# Side-chain replacements in a minibinder against Fdx4

The target is Fdx4 from Desulfobacterales.

Target sequence: MSYTIKDECIGCEVCKRLCPVDAIYGEKETVQKIDDALCIDCGACGKICPKGAIYDNFGVQCEIVKRSKWDRPRFNLSQCTACLSCVEICPVQCILIPDIETVEKDRLYPYLDDNKICIGCGFCELKCPVEAITMIS

Starting binder: NRNIRRTMRMVEEMLRIAEDDPDMLRDVRMMRRRVERKVREIIRRGDDEEGSADVMNLMRYSRRQAKMIAWKYRGTENADRILELLRQ

Structure prediction before any mutation:
């Protein structure tokens, strides 16, 4: 029961370049494969595959989603305790903390990096101990 | 519902795996609390049939929680044991 790539795959390698843990392998223009031991089940590869060749760990075909519609975290700072667990858990390290030289100590809250490296995996939401993070598209 | 029972068995086994690591144990206890809450909501709504969308979403959610914990502790024997559990 793992994410799989099936025969719709044309070997374009877009998914391989996106994978945050480098779990996708195969030769160019051949059907790619997913290393189950490395895969974190984030689903990003399924959302970007132009041929719908990726099936989730329950065998359901993943649907392409326009990159602008991918989920991003929203931080409810009134609930946030600044524990920074979301920064630690992020596989693409897209959640930052402000430079202490530029903000007051009591404002070291996490924020999403503007360069759009977030893949919408939702680990930050899953990890937050006070449920201050909601994934929104 | 056998899929709910299967999910809860996975959580209990993860608790045993995490016994020797207080940080991991705290994370797995949080996971258990969240999974149990979702199970209670499913049962309260009466949507606990094995093929229901709610049960399938519970299984996806619980697998994601387990993968996240394995990723956090990647490179350890305990994380490898969690990954092996997920293959069952």
């Amino acid at each position: 029961m793992s994410y799989t790539i099936k025969d719709e795959c044309i070997g374009c390698e877009v998914c391989k370049r996106l994978c945050p843990v480098d779990a996708i392998y195969g030769e160019k223009e051949t059907v790619q494969k997913i290393d189950d031991a490395l895969c974190i089940d984030c689903g990003a590869c399924g959302k970007i595959c132009p041929k719908g060749a990726i099936y989730d760990n329950f065998g359901v075909q993943c649907e392409i989603v326009k990159r602008s519609k991918w989920d991003r975290p929203r931080f409810n700072l009134s609930q946030c305790t600044a524990c920074l667990s979301c920064v630690e858990i992020c596989p693409v390290q897209c959640i930052l903390i402000p430079d202490i030289e530029t903000v007051e100590k009591d404002r070291l809250y996490p924020y999403l990096d503007d360069n759009k490296i977030c893949i919408g995996c939702g680990f930050c939401e899953l990890k937050c101990p006070v449920e201050a993070i909601t994934m929104i598209s | 519902n056998r899929n709910i029972r299967r999910t809860m068995r996975m959580v209990e086994e993860m608790l045993r795996i995490a016994e020797d690591d207080p940080d991991m144990l705290r994370d797995v206890r949080m996971m258990r609390r969240r999974v149990e809450r979702k199970v209670r909501e499913i049962i309260r709504r009466g949507d606990d049939e094995e093929g229901s969308a709610d049960v399938m979403n519970l299984m996806r959610y619980s697998r994601r929680q387990a993968k996240m914990i394995a990723w956090k502790y990647r490179g350890t024997e305990n994380a490898d044991r969690i990954l092996e559990l997920l293959r069952q």

All structures and binding outcomes here are predictions computed from modelled interfaces, not measurements.

1. The predicted effect of M59H/R64L on binding is strongly detrimental, and the starting binder remains the working design. In its third helix, M59 rests on target F58, while R64 lies against target L126 and hydrogen-bonds to the backbone at D41 and C121. The variant has no reliable pose, but leucine cannot donate those bonds, which may contribute.

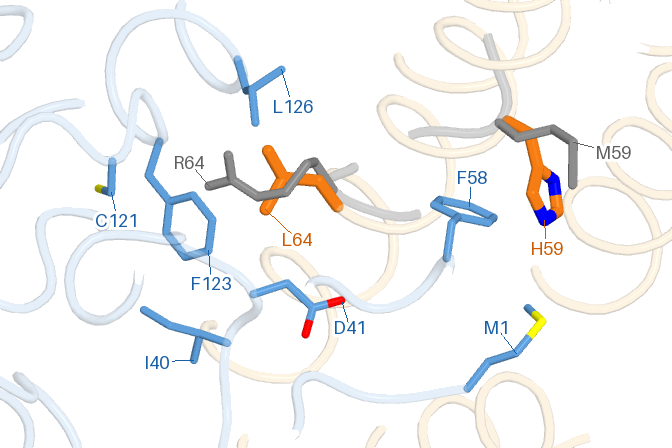
M59H/R64L laid onto the earlier pose near target D41, F58, C121 and L126, with old side chains gray, new ones orange and target residues blue. Dashes in these pictures mark polar contacts in a single prediction; a bond that most other predictions lack is treated as absent in the text.

2. In terms of predicted binding, R37K/W71M is a large step backward from the working design. Binder R37, in the second helix, forms a salt bridge with target E131, and W71, in the third, covers target V21, I89, P91 and F123. Lysine has a shorter reach and methionine lacks a broad ring; either could explain why no dependable complex emerges.

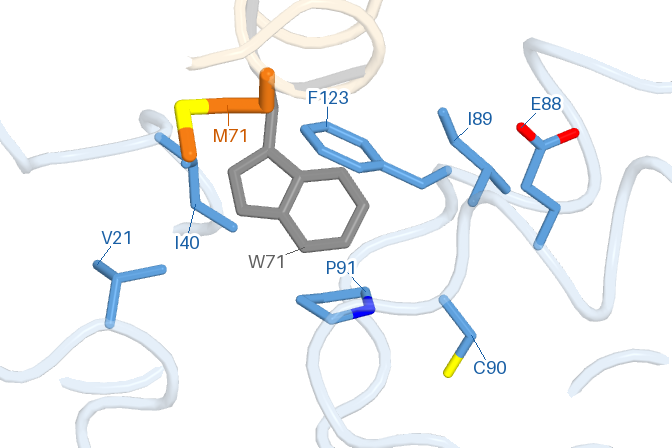
W71M laid onto the earlier pose beside target V21, I89, P91 and F123.

3. The M59Q/M68Q variant, modelled with the target, is seemingly a much weaker binder, with no trustworthy placement. Binder M59 originally meets target F58, and M68 sits among target I89, F123, L126 and K127. Polar amides may suit these largely nonpolar surfaces poorly, though the two effects cannot be separated.

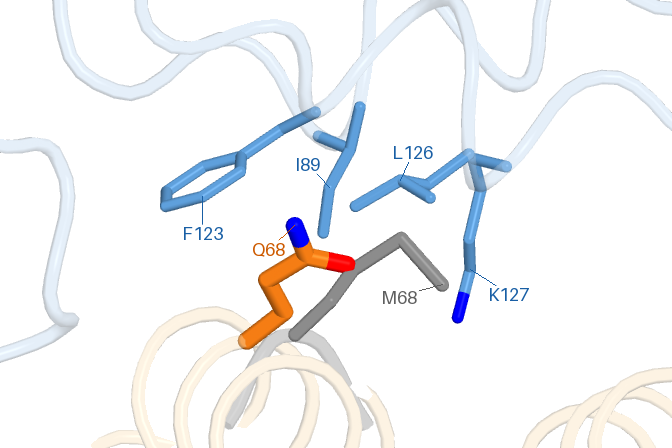
M68Q with target I89, F123, L126 and K127.

4. Introducing R6F/R63Q/Q65I/M68F sharply lowers predicted affinity and leaves the pose uncertain. Binder R6, in the first helix, has no lasting target contact, whereas R63 pairs with target D41 and bonds to the M1 backbone, and Q65 touches target L126. Removing the charge at 63 or crowding the site at 68 with a rigid ring could be responsible.

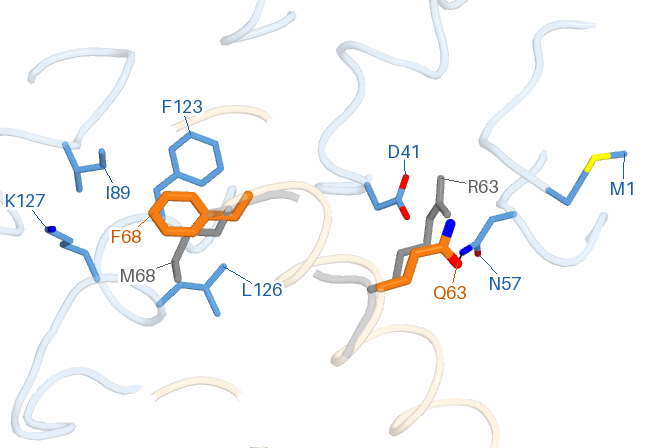
R63Q/M68F near target M1, D41, N57, I89, F123 and L126.

5. If R37P/K67L is made, binding is predicted to be far poorer, and no convincing pose is found. Proline gives up the bridge to target E131 and may distort the binder's second helix. Leucine cannot reproduce the hydrogen bonds from binder K67 to the target backbone at D36 and C39.

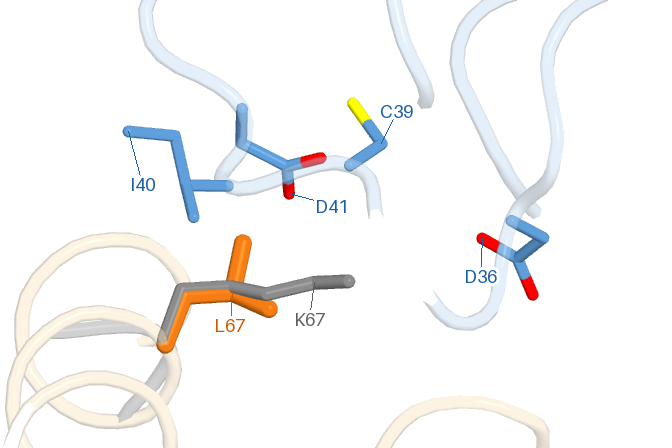
K67L laid onto the earlier pose near target D36, C39, I40 and D41.

6. The computed effect of R34P/Q65E on binding is detrimental. Binder R34 donates hydrogen bonds to the target backbone at L126 and C128, whereas proline makes no sustained contact. Binder E65 gains a salt bridge with target K127, but the pose shifts, and the bridges from binder D27 to K127 and binder R37 to E131 disappear. The new pairing apparently fails to compensate.

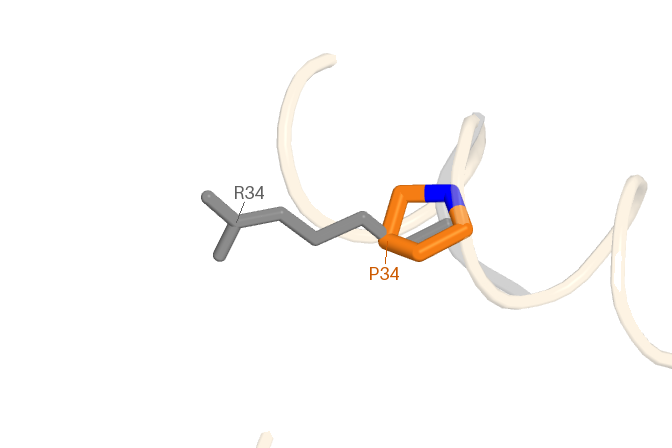
R34P, with the old binder laid onto the new pose and no target residue near enough to draw.

7. For predicted binding, R37L/Q65D falls far behind the working design. Leucine cannot pair with target E131, and aspartate puts a charge where binder Q65 met the nonpolar target L126. Both are plausible costs, but the complex is too uncertain to distinguish them.

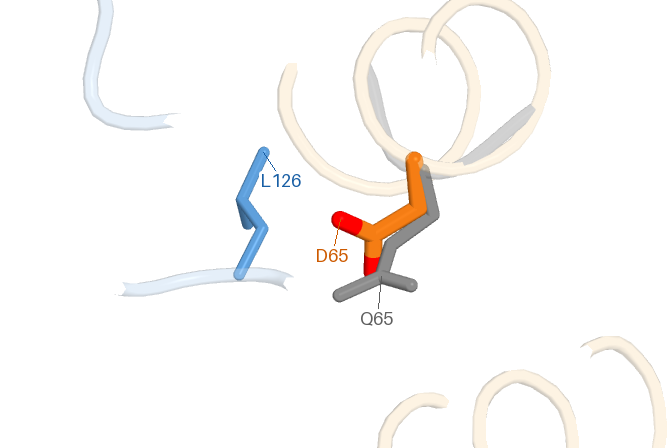
Q65D laid onto the earlier pose beside target L126.

8. Modelled in complex, R6A/R34L appears to be a weaker binder. Position 6 has no persistent target contact before or after, while L34 loses the bonds to the target L126 and C128 backbone. Binder R63 also loses its bridge to target D41. As with proline, the missing donor at 34 is a likely cause.

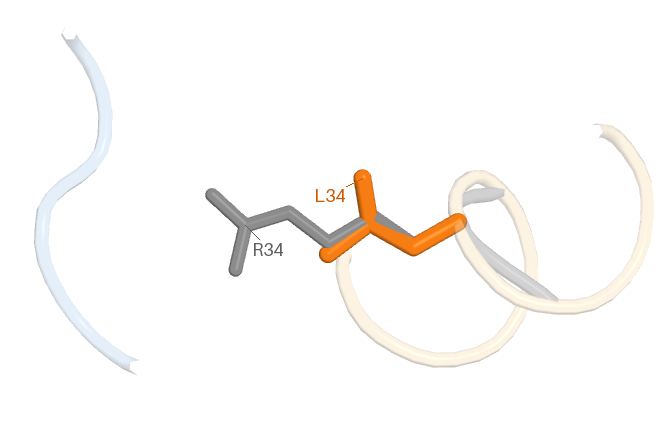
R34L, with the old binder laid onto the new pose and no target residue within drawing range.

9. Introducing R63H/W71Y greatly raises predicted affinity, and this becomes the working design. Binder H63 hydrogen-bonds to target D41 and N57, and the salt bridge to D41 passes from binder R63 to K67. Binder Y71 keeps target V21, P91 and F123 while trading I89 for I40. A compact polar ring and a smaller aromatic may fit these neighboring sites better, but neither can be credited alone.

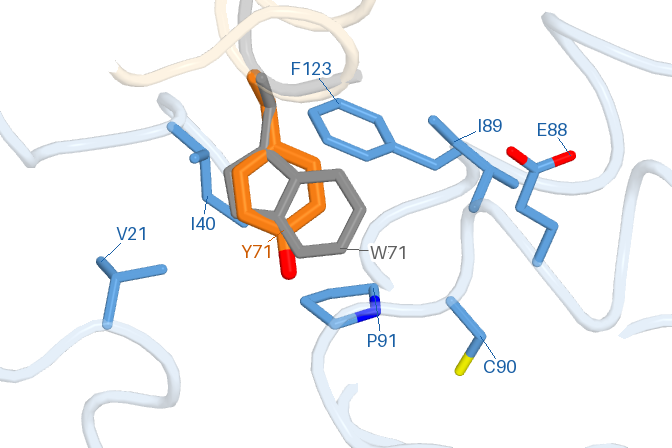
W71Y among target V21, I40, I89, P91 and F123.

10. With R34K/Q65F, binding is expected to be better, and both replacements are carried forward. Binder K34 preserves the bonds to the target L126 and C128 backbone, and rests against E131 where arginine had come to form a salt bridge. Binder F65 gives up a hydrogen bond to the L126 backbone but offers that leucine a nonpolar face. The gain may reflect better packing with the donor at 34 retained.

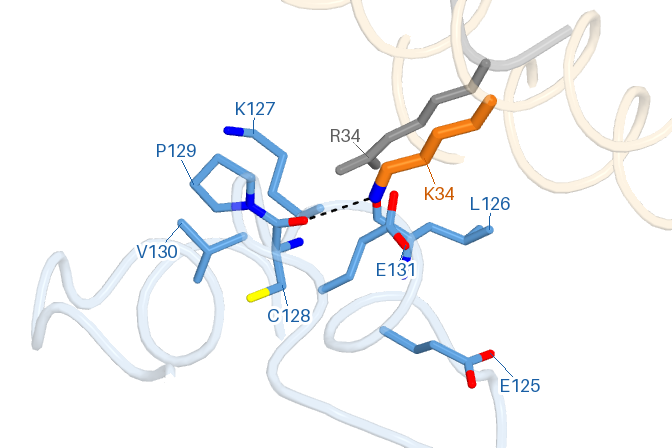
R34K beside target L126, K127, C128 and E131.

11. The predicted effect of R64K/M68S on binding is neutral, so the working design is unchanged. Binder K64 keeps the bond to the target C121 backbone but loses that to D41. Binder S68 touches only target F123, letting go of I89, L126 and K127. The contacts do not explain why this loss is tolerated.

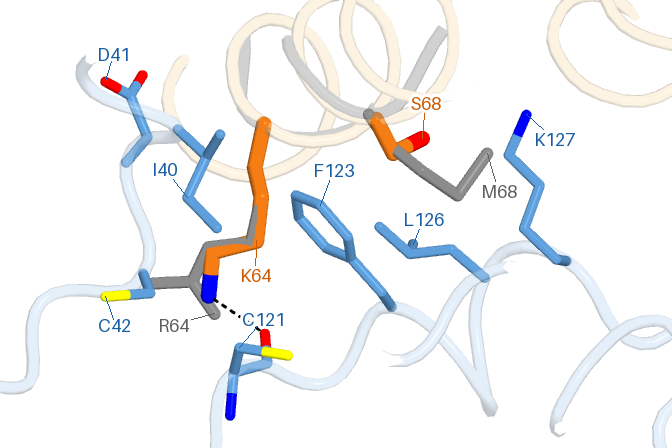
R64K/M68S near target D41, C121, F123, L126 and K127.

12. In terms of predicted binding, R60L/R64K/M68L/K72Q is an improvement, and it becomes the working design. Binder L60 gives up a bridge to target D56 and lies against N57 and F58. Binder K64 retains the target C121 bond, and L68 keeps all of methionine's partners. Binder Q72 hydrogen-bonds to target K127, where lysine had placed like charges together. Relief of that repulsion is a plausible benefit, though it is not isolated.

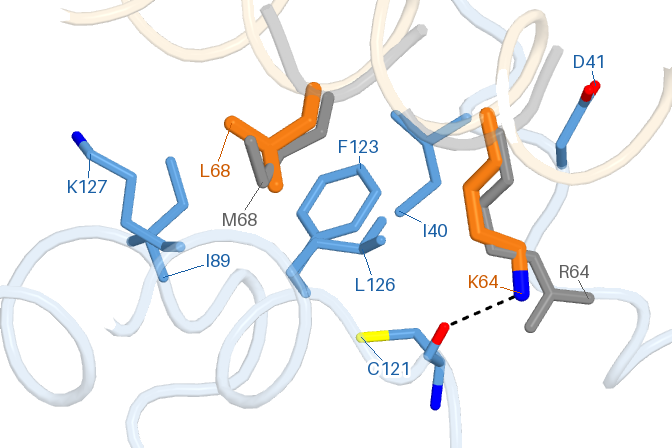
R64K/M68L with target D41, I89, C121, F123, L126 and K127.

13. The modelled K34E/Y71L variant seems a far weaker binder. Binder E34 loses the backbone bonds and brings a negative charge near target E131, whose bridge to binder R37 also breaks. Binder L71 reaches only target I40, leaving V21, P91 and F123. Repulsion and lost aromatic coverage probably both count against it.

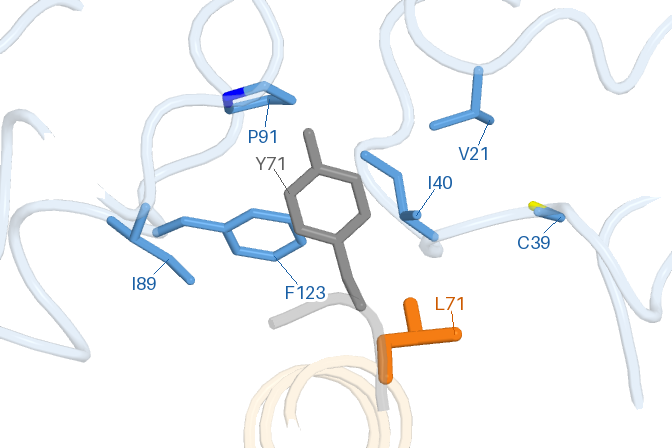
Y71L near target V21, I40, P91 and F123.

14. Introducing H63R/K64R, which restores both original arginines, lowers predicted affinity. Binder R63 forms salt bridges with target D36 and D41 and bonds to N57 and the M1 backbone. Binder R64 keeps the target C121 bond but leaves F123 and L126. The added polar contacts may not repay the lost packing and the cost of confining larger charged groups.

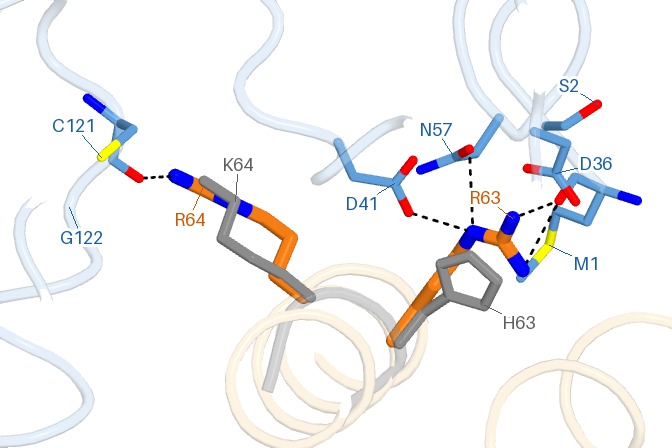
H63R/K64R near target M1, D36, D41, N57 and C121.

15. If R37Y/L60M/F65Q/K67N is made, binding is expected to be much poorer. Binder Y37 loses target E131, M60 keeps F58 but not N57, and Q65 still touches L126. Binder N67 bonds to target D41 but abandons D36 and C39, perhaps being too short. The second helix also loosens, with binder M30 leaving target K127 and P129.

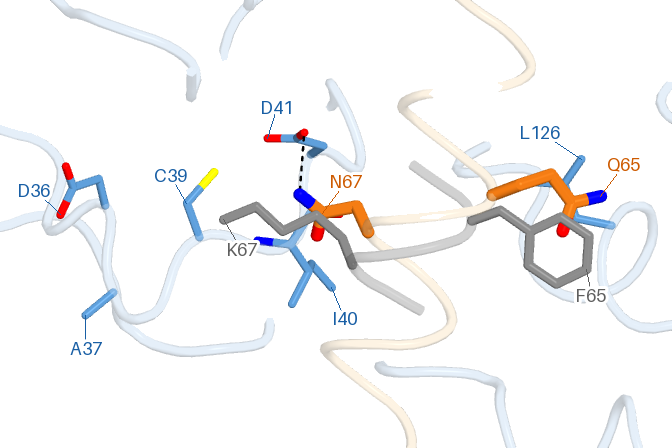
F65Q/K67N near target D36, C39, I40, D41 and L126.

16. The predicted effect of M59Y/F65K on binding is strongly detrimental. Binder Y59 adds target M1 to its F58 contact, while K65 exchanges packing on target L126 for a bond to its backbone. Binder K34 loses its own bond there, and M30 leaves target K127 and P129. The new lysine may displace the second helix, although the bulkier tyrosine could also contribute.

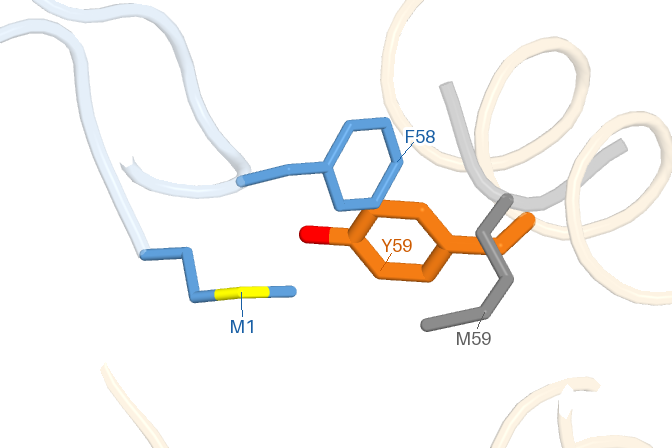
M59Y beside target M1 and F58.

The best overall is design 12, which carries R34K/R60L/R63H/R64K/Q65F/M68L/W71Y/K72Q. It has a confidently modelled interface and is predicted to bind far better than the starting binder.

Final binder: NRNIRRTMRMVEEMLRIAEDDPDMLRDVRMMRRKVERKVREIIRRGDDEEGSADVMNLMLYSHKFAKLIAYQYRGTENADRILELLRQ

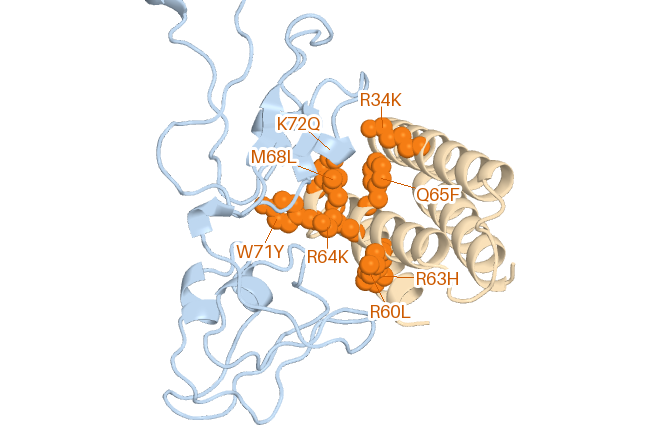
The final complex, with the target pale blue, the binder pale orange and side chains that differ from the start as orange spheres.

The predictions favor a binder whose third helix covers the target's nonpolar surfaces: an aromatic at 71 for V21, I40, P91 and F123, phenylalanine at 65 for L126, and methionine at 59 and leucine at 60 for F58. Leucine suits 68, although serine is tolerated alongside K64. The favored polar partners are lysines at 34, 64 and 67 for the target backbone at L126/C128, C121 and D36/C39 respectively, histidine at 63 for D41, arginine at 37 for E131, and neutral glutamine at 72 for K127.

The models disfavor designs that remove those backbone donors, replace R37 or M59, lose the ring at 71, put a charge at 65 or proline in the second helix, or restore the arginine pair at 63 and 64. Because replacements were always made in groups, these preferences are firmer for combinations than for any single position.